# Designing a minibinder against a DUF2147 protein

A histidine sits on a loop beside a patch of beta strands, offering a ring that can both accept close packing and form hydrogen bonds. It belongs to our target, a DUF2147 domain-containing protein from Hyphomicrobiales, which is paired here with a helical minibinder of 66 residues. All structures and binding effects below are computer predictions, not measurements.

Target sequence: MRKARLLNPVIPHFAGLRMPVLASAALIAGLSTAHADAIDGAWCSDNGRRIAIEGSSVTTPRGVRMQGAYTRHTFAFTMPGEEVDAGAPVDMVLQGEYRVRVKIGAGEVQVWQRCSPGIS

Starting binder: SIPDLLEMSNEEAVEYIRQIVREQYGQELSQETLEEIVEIVKEMGDDAEDAYNIAMNLIRIYVPPQ

Here is the predicted structure of the unmutated complex.
Amino acid sequence: MRKARLLNPVIPHFAGLRMPVLASAALIAGLSTAHADAIDGAWCSDNGRRIAIEGSSVTTPRGVRMQGAYTRHTFAFTMPGEEVDAGAPVDMVLQGEYRVRVKIGAGEVQVWQRCSPGIS
Amino acid sequence: SIPDLLEMSNEEAVEYIRQIVREQYGQELSQETLEEIVEIVKEMGDDAEDAYNIAMNLIRIYVPPQ
């Protein structure tokens, strides 16, 4: 039964999902040590909006979890359809340990602070 | 290949960013805004690549919408 040589096409090269595997181990190692001087964490505006960042994952003001463009000092994403600002690009750049510059769509540049209890 | 904004003088970095804004966005940022971008980049950037990424993000923050 050699025809079964099992050239099993078990390899759906939808192994496109292999990408996630490559990142898993390295991400865990770096996460906990850069918190104080990295953009990770929950950010709050003066008018009560919240954006929370954990690596490339962001939780939007209405609680939608999605992926964005993460670096240690910057973050960028597009507001999902659930948001008042649906479709607006959001650009964020850290400003010291406790503040972040935020621009949402064509709006004014804002400065947000870490959410309580991150405020001392 | 990535320019080292941290090794440039402030004036050189300002002109570099001014040129990027003109070439990539067709826009003109004020001198004060360009100086602010450079100040932030030099204060926060860890190395050439990090500084470059910060600068490019700040440009998107400060460039007016089309």

In the starting model, that histidine, His73, meets the binder's Met44, Asp50 and Ile54. Further along the binder's third helix, Asn57, Leu58 and Ile61 gather around the target's Val93. Salt bridges join the binder's Glu36, Asp46 and Arg60 to the target's Arg101, Arg72 and Asp91, respectively. Each trial mutates the baseline, meaning the best design so far, and is compared with it.

1. What do Glu36Asp in helix 2 and Asn57Asp in helix 3 do together? Prediction: the variant is expected to be a much weaker binder. The shorter Asp36 loses the salt bridge to the target's Arg101. Asp57 still rests against the target's Thr74 and Val93, but gives up a hydrogen bond to Thr74 and brings a negative charge near Asp91. Lost attraction and new repulsion could both contribute.

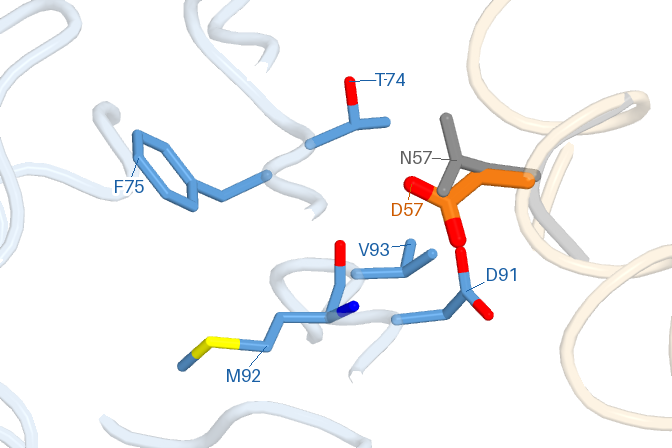
Asn57Asp near target Thr74, Asp91 and Val93, with the old side chain in gray, the new one in orange and target residues in blue. Only one of the repeated predictions is pictured each time, with dashes for its possible hydrogen bonds; a bond that most other predictions lack is treated as absent in the text.

2. How does Arg60Tyr, in helix 3, fare? Prediction: a much weaker binder is expected. Tyrosine lies against the target's Asp91 but cannot replace arginine's salt bridge to it. New hydrogen bonds from the binder's Asn53 and Met44 do not make up the difference, which suggests that this charge pair matters.

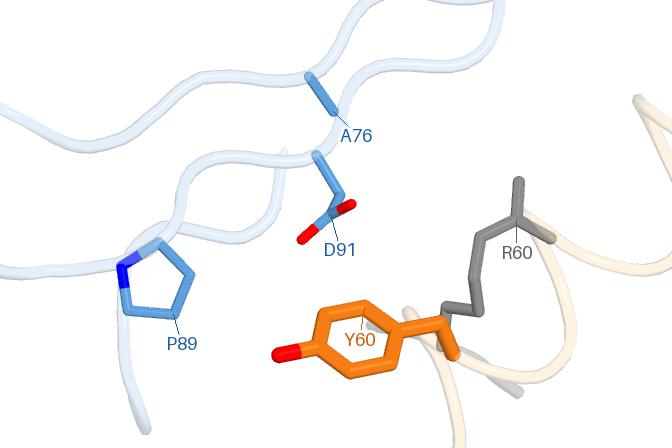
Arg60Tyr with target Ala76, Pro89 and Asp91.

3. What if helix 3 takes both Leu58Tyr and Arg60Met? Prediction: this pair is expected to make a much weaker binder. The binder can no longer be placed reliably on the target, so its new contacts are unknown. Methionine removes the charge that paired with the target's Asp91, and tyrosine may be too bulky where leucine met Val93.

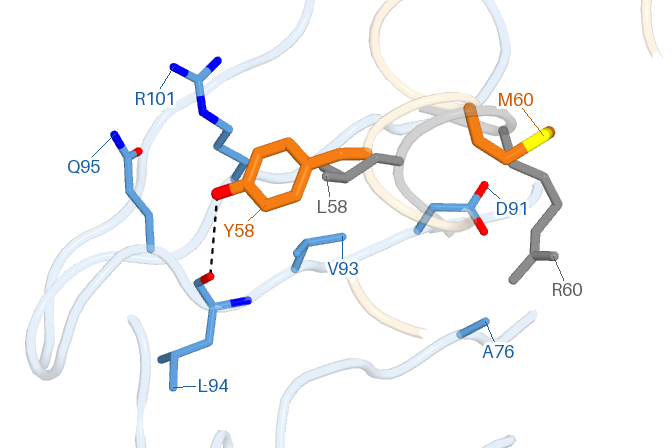
Leu58Tyr and Arg60Met with target Asp91, Val93 and Arg101.

4. What comes of Asp46Arg, in the loop between helices 2 and 3, combined with Leu58Val? Prediction: the result is expected to be a far weaker binder. No trustworthy arrangement of the complex emerges. Arginine puts a positive charge where aspartate paired with the target's Arg72, while valine may fall short of the target's Val93. Either could be responsible.

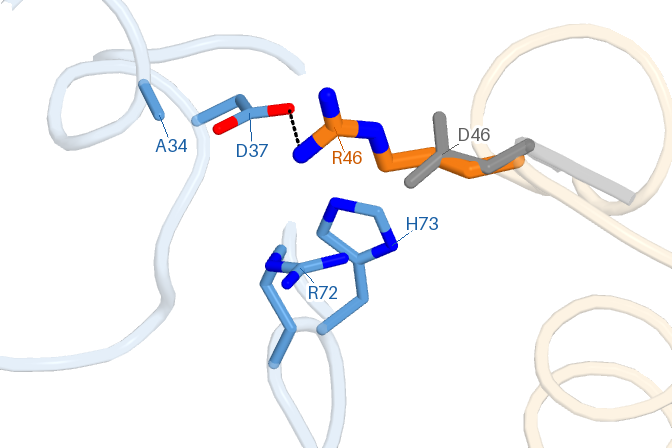
Asp46Arg with target Asp37, Arg72 and His73.

5. What is the effect of Ile61Lys, near the end of helix 3? Prediction: it is expected to give a much weaker binder. Isoleucine nestles among the target's Asp91, Met92, Val93, Lys103 and Val109, whereas the lysine variant has no dependable placement. A charged group is probably costly in this partly nonpolar spot, especially beside Lys103.

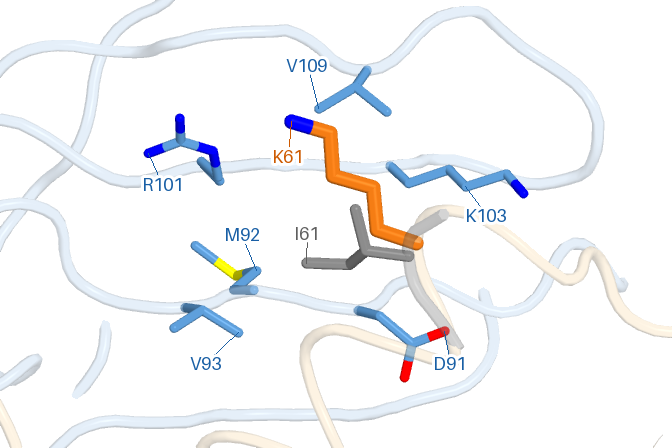
Ile61Lys, laid onto the earlier design's pose, with target Val93, Lys103 and Val109.

6. How do Glu39Gln in helix 2 and Ile61Met work out? Prediction: the design is expected to be a stronger binder, and both mutations enter the baseline. Met61 keeps isoleucine's contacts, including a backbone hydrogen bond to the target's Lys103, and also reaches Arg101 and Val102. The binder's Ile54 picks up the target's Thr74. A longer, flexible nonpolar chain plausibly fits better at 61, but although residue 39 has no lasting target contact before or after, its share cannot be separated.

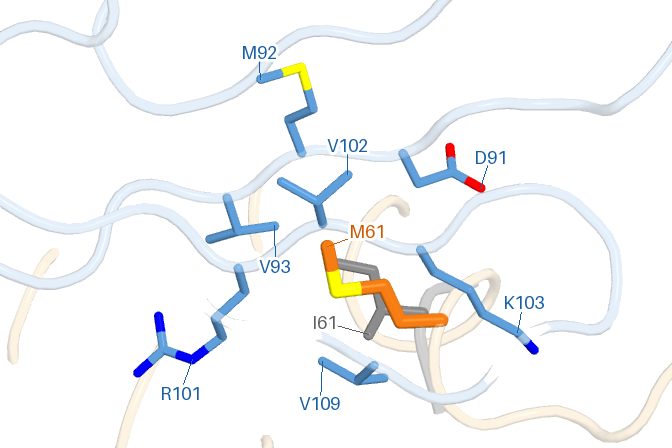
Ile61Met with target Val93, Arg101, Val102 and Lys103.

7. What happens when helix 3 swaps isomers, with Ile54Leu and Leu58Ile? Prediction: a far weaker binder is expected. In the baseline, Ile54 touches the target's His73 and Thr74, and Leu58 touches Val93. After the swap, the binder's position is uncertain. Size and greasiness hardly change, so the branching of one or both side chains probably matters.

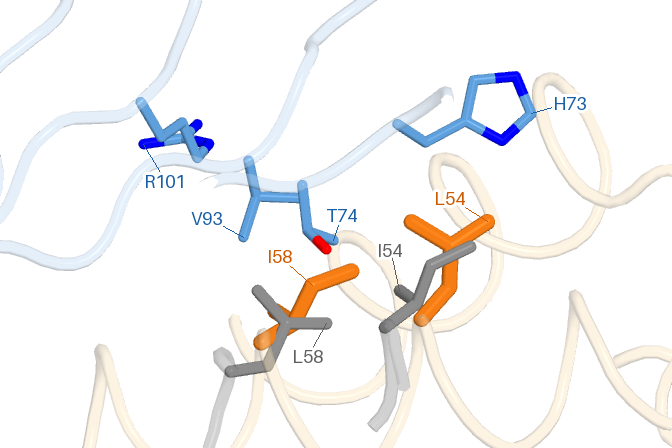
Ile54Leu and Leu58Ile with target His73, Thr74 and Val93.

8. What about two asparagines in helix 3, Asp50Asn and Met61Asn? Prediction: the variant is expected to be a much weaker binder. The model offers no reliable complex to inspect. Residue 50 loses its charge where it hydrogen bonded to the target's His73, and residue 61 becomes short and polar, probably sacrificing much of methionine's packing.

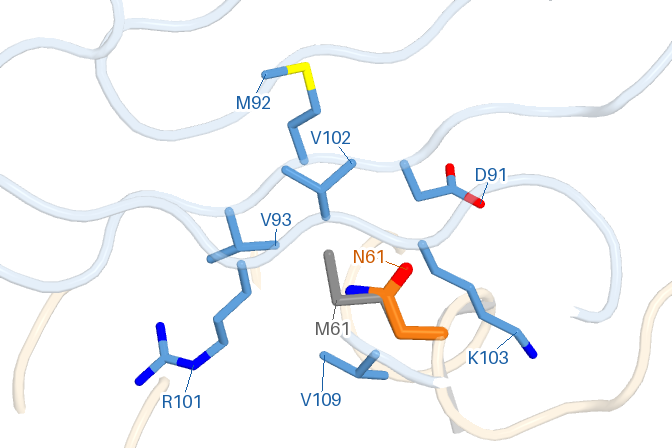
Met61Asn, laid onto the earlier design's pose, with target Val93, Arg101 and Lys103.

9. Where does Asn57Ala lead? Prediction: it is expected to yield a stronger binder, and it is carried forward. In this baseline, Asn57 touches the target's Thr74 and Val93 but no longer has its original hydrogen bond. Alanine touches only Thr74, which the binder's Ile54 now leaves. The contacts alone do not explain the gain. Alanine may help by favoring the helix, or by removing a polar group that lacked a partner.

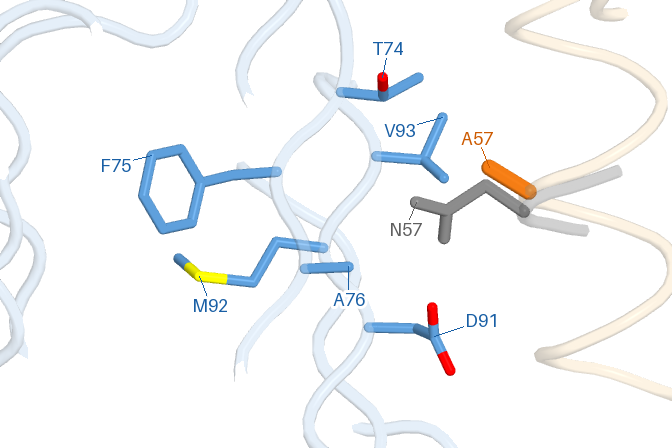
Asn57Ala with target Thr74, Asp91 and Val93.

10. What does Asn53Tyr change in helix 3? Prediction: binding is expected to be about the same, and the baseline stands. Both side chains lean on the target's Thr71, while contact with Thr74 passes from the binder's Ala57 to Ile54. The larger ring appears to find little extra to hold.

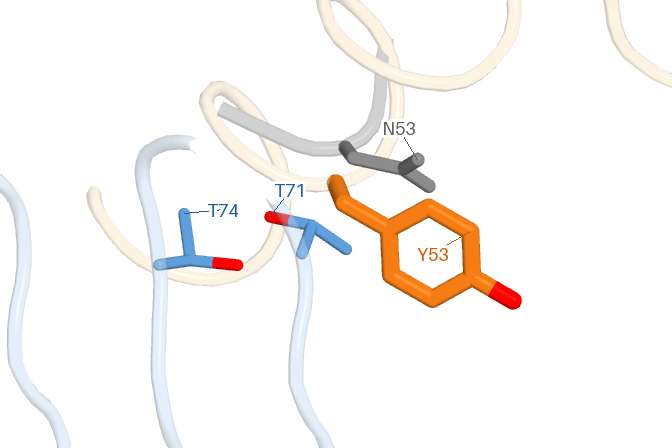
Asn53Tyr with target Thr71 and Thr74.

11. How does the design respond to Asp50Leu? Prediction: it is expected to become a much weaker binder. Leucine stays against the target's His73 but cannot form aspartate's hydrogen bond. Elsewhere, the binder's Met44 gains a backbone hydrogen bond to His73 and Ile54 regains Thr74, while Met61 loses the target's Val109. The histidine seems to need a suitable polar partner at position 50.

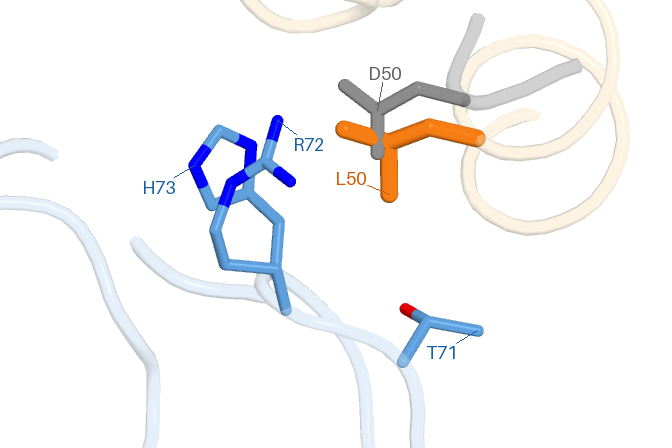
Asp50Leu with target Thr71, Arg72 and His73.

12. What follows from Asp46Tyr in the binder's loop? Prediction: a weaker binder is expected. The salt bridge to the target's Arg72 disappears, and tyrosine finds no lasting contact in return. This trial alone cannot tell whether the cost comes from losing the charge or from adding a bulky ring.

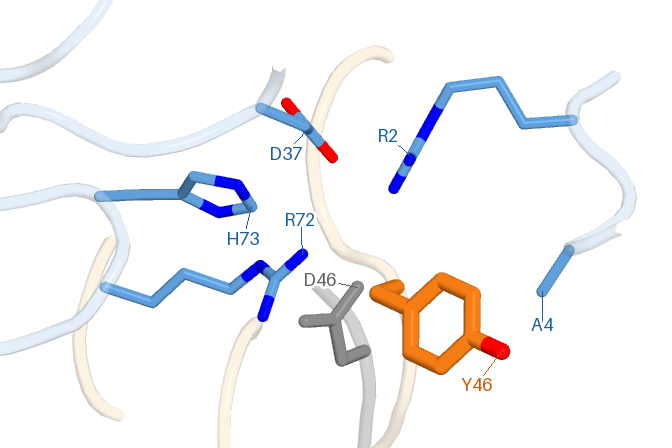
Asp46Tyr with target Asp37, Arg72 and His73.

13. How do Met44Gln in helix 2 and Arg60Pro in helix 3 turn out? Prediction: together they are expected to make a far weaker binder. Glutamine only grazes the target's His73 and Leu94, where methionine had packed. Proline gives up the salt bridge to the target's Asp91, and neighboring Met61 loses its backbone hydrogen bond to Lys103. That would fit proline's tendency to distort helices, though both mutations may contribute.

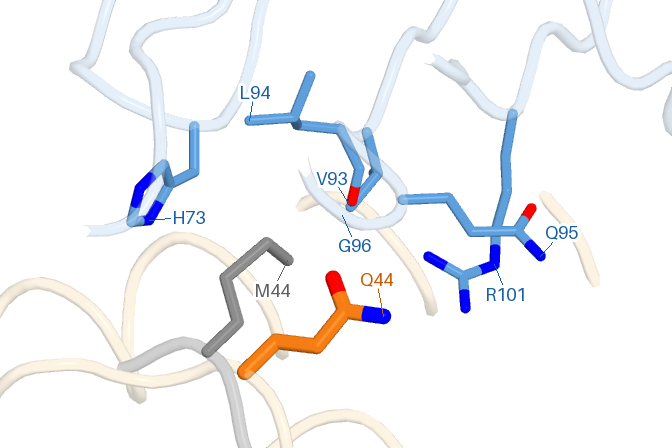
Met44Gln with target His73, Leu94, Gln95 and Gly96.

14. What if Ala57His is paired with Pro65Val in the binder's tail? Prediction: this design is expected to be a weaker binder. Histidine keeps the target's Thr74 and adds Val93, valine meets Ala106 just as proline did, and the binder's Asn53 gains hydrogen bonds. These contacts do not account for the decline, although giving up alanine would be consistent with the lesson of trial 9.

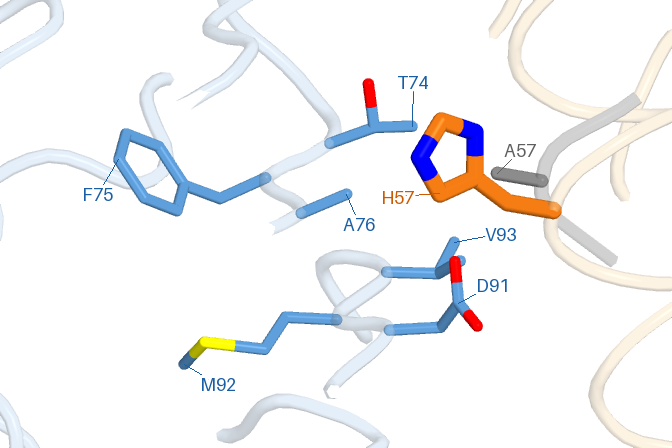
Ala57His with target Thr74, Asp91 and Val93.

15. What does Met44Asn do on its own? Prediction: it is expected to produce a weaker binder. Packing against the target's His73 and Leu94 gives way to a backbone hydrogen bond with His73 and a hydrogen bond to the backbone of Gly96. The binder's Glu36 and Tyr62 also regain polar links to the target's Arg101. Methionine's nonpolar packing is apparently worth more than these additions.

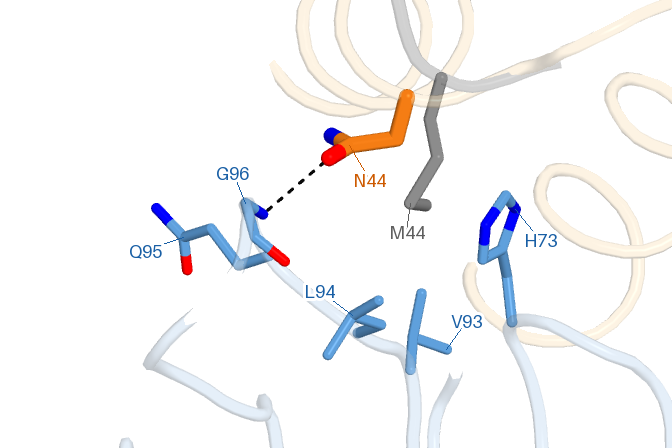
Met44Asn with target His73, Leu94 and Gly96.

16. How does Asp46Ser compare? Prediction: an about equally strong binder is expected, so the baseline keeps Asp46. Like tyrosine, serine loses the salt bridge to the target's Arg72 and makes no persistent contact. That bridge therefore looks dispensable, and the cost in trial 12 more likely reflects how tyrosine fits the loop.

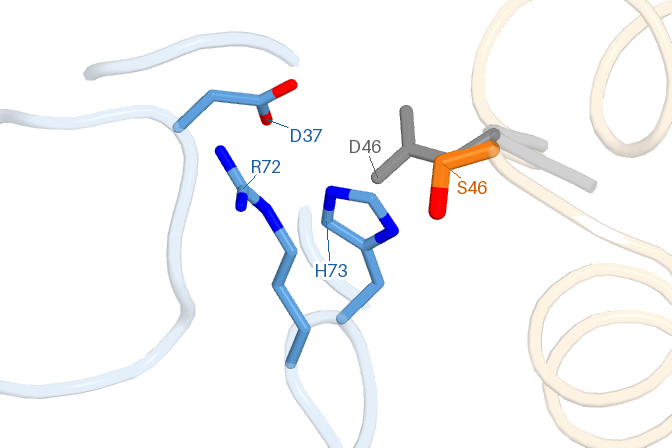
Asp46Ser with target Asp37, Arg72 and His73.

17. What results from Met44Tyr with Asp50Thr? Prediction: the combination is expected to be a much weaker binder. Tyr44 lies on the target's Gln95 and Gly96 instead of His73 and Leu94, and Thr50 touches His73 without the hydrogen bond. Farther off, the binder gains a contact with the target's Val93 but loses others with Val109 and Ala106. Disturbing two partners of His73 at once is a plausible cause.

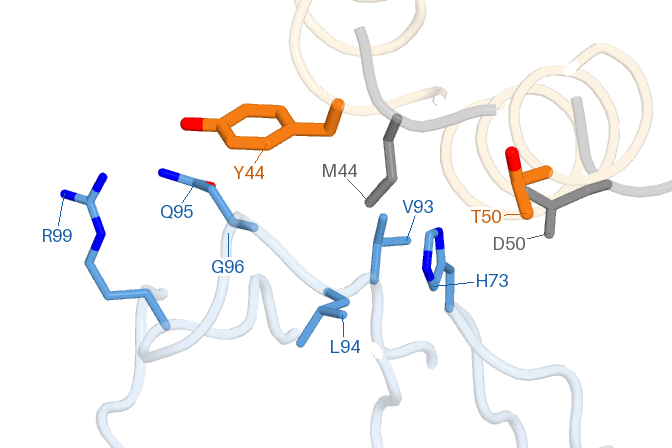
Met44Tyr and Asp50Thr with target His73, Leu94, Gln95 and Gly96.

18. What does Glu36Leu do in helix 2? Prediction: a stronger binder is expected, and it becomes the baseline. Glu36 had no stable target contact by this stage, and leucine only brushes the target's Arg101. The gains appear along the helix, where Ile40 packs against the target's Gln95, Glu43 hydrogen bonds to it, and Met44 forms a backbone hydrogen bond with His73. Leucine may act indirectly, by helping helix 2 settle onto the target.

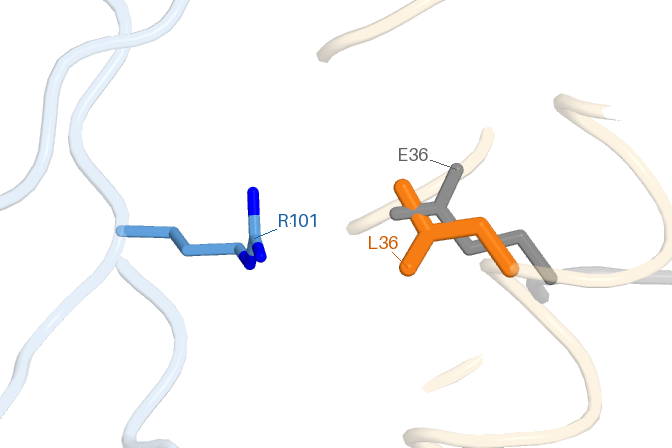
Glu36Leu with target Arg101.

The best design overall carries Glu36Leu, Glu39Gln, Asn57Ala and Ile61Met. It is expected to be a much stronger binder than the starting design, and its interface is modelled with confidence.

Final binder: SIPDLLEMSNEEAVEYIRQIVREQYGQELSQETLELIVQIVKEMGDDAEDAYNIAMALIRMYVPPQ

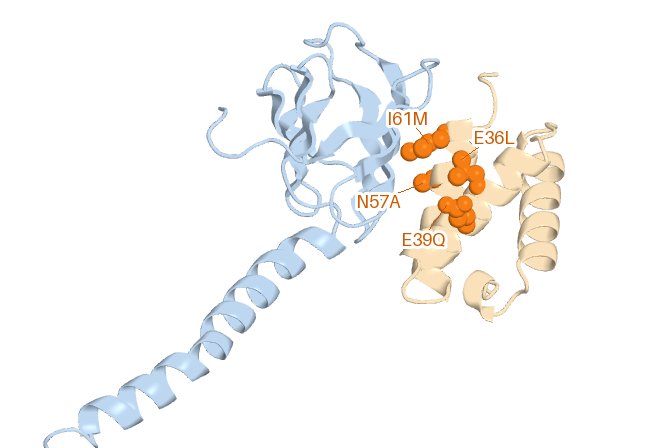
The whole final complex, with the target in pale blue, the binder in pale orange and side chains that differ from the start as orange spheres.

So what does this target want? The predictions favor a binder that holds both the His73 loop and the strand surface around Val93. At the target's His73, they favor methionine at binder position 44 for packing and aspartate at 50 for a hydrogen bond. Across the strands, they favor a flexible nonpolar chain at 61 and arginine at 60 to pair with the target's Asp91. The binder's Ile54 and Leu58 lie between these anchors and seem sensitive to shape, though neither was changed alone.

Around that core, the predictions favor a small alanine at 57 and leucine over glutamate at 36. The binder's Ile40, Glu43 and Tyr62 engage the target's Gln95 or Arg101, but their importance is untested. Position 53 tolerates tyrosine, and position 46 accepts serine as readily as aspartate.

The predictions argue against lysine at 61, asparagine at 44, a bulky ring at 46, and trading the polar interactions at 50 or 60 for packing alone. An acid at 57, near the target's Asp91, and proline within helix 3 also look best avoided, although that evidence comes from paired mutations.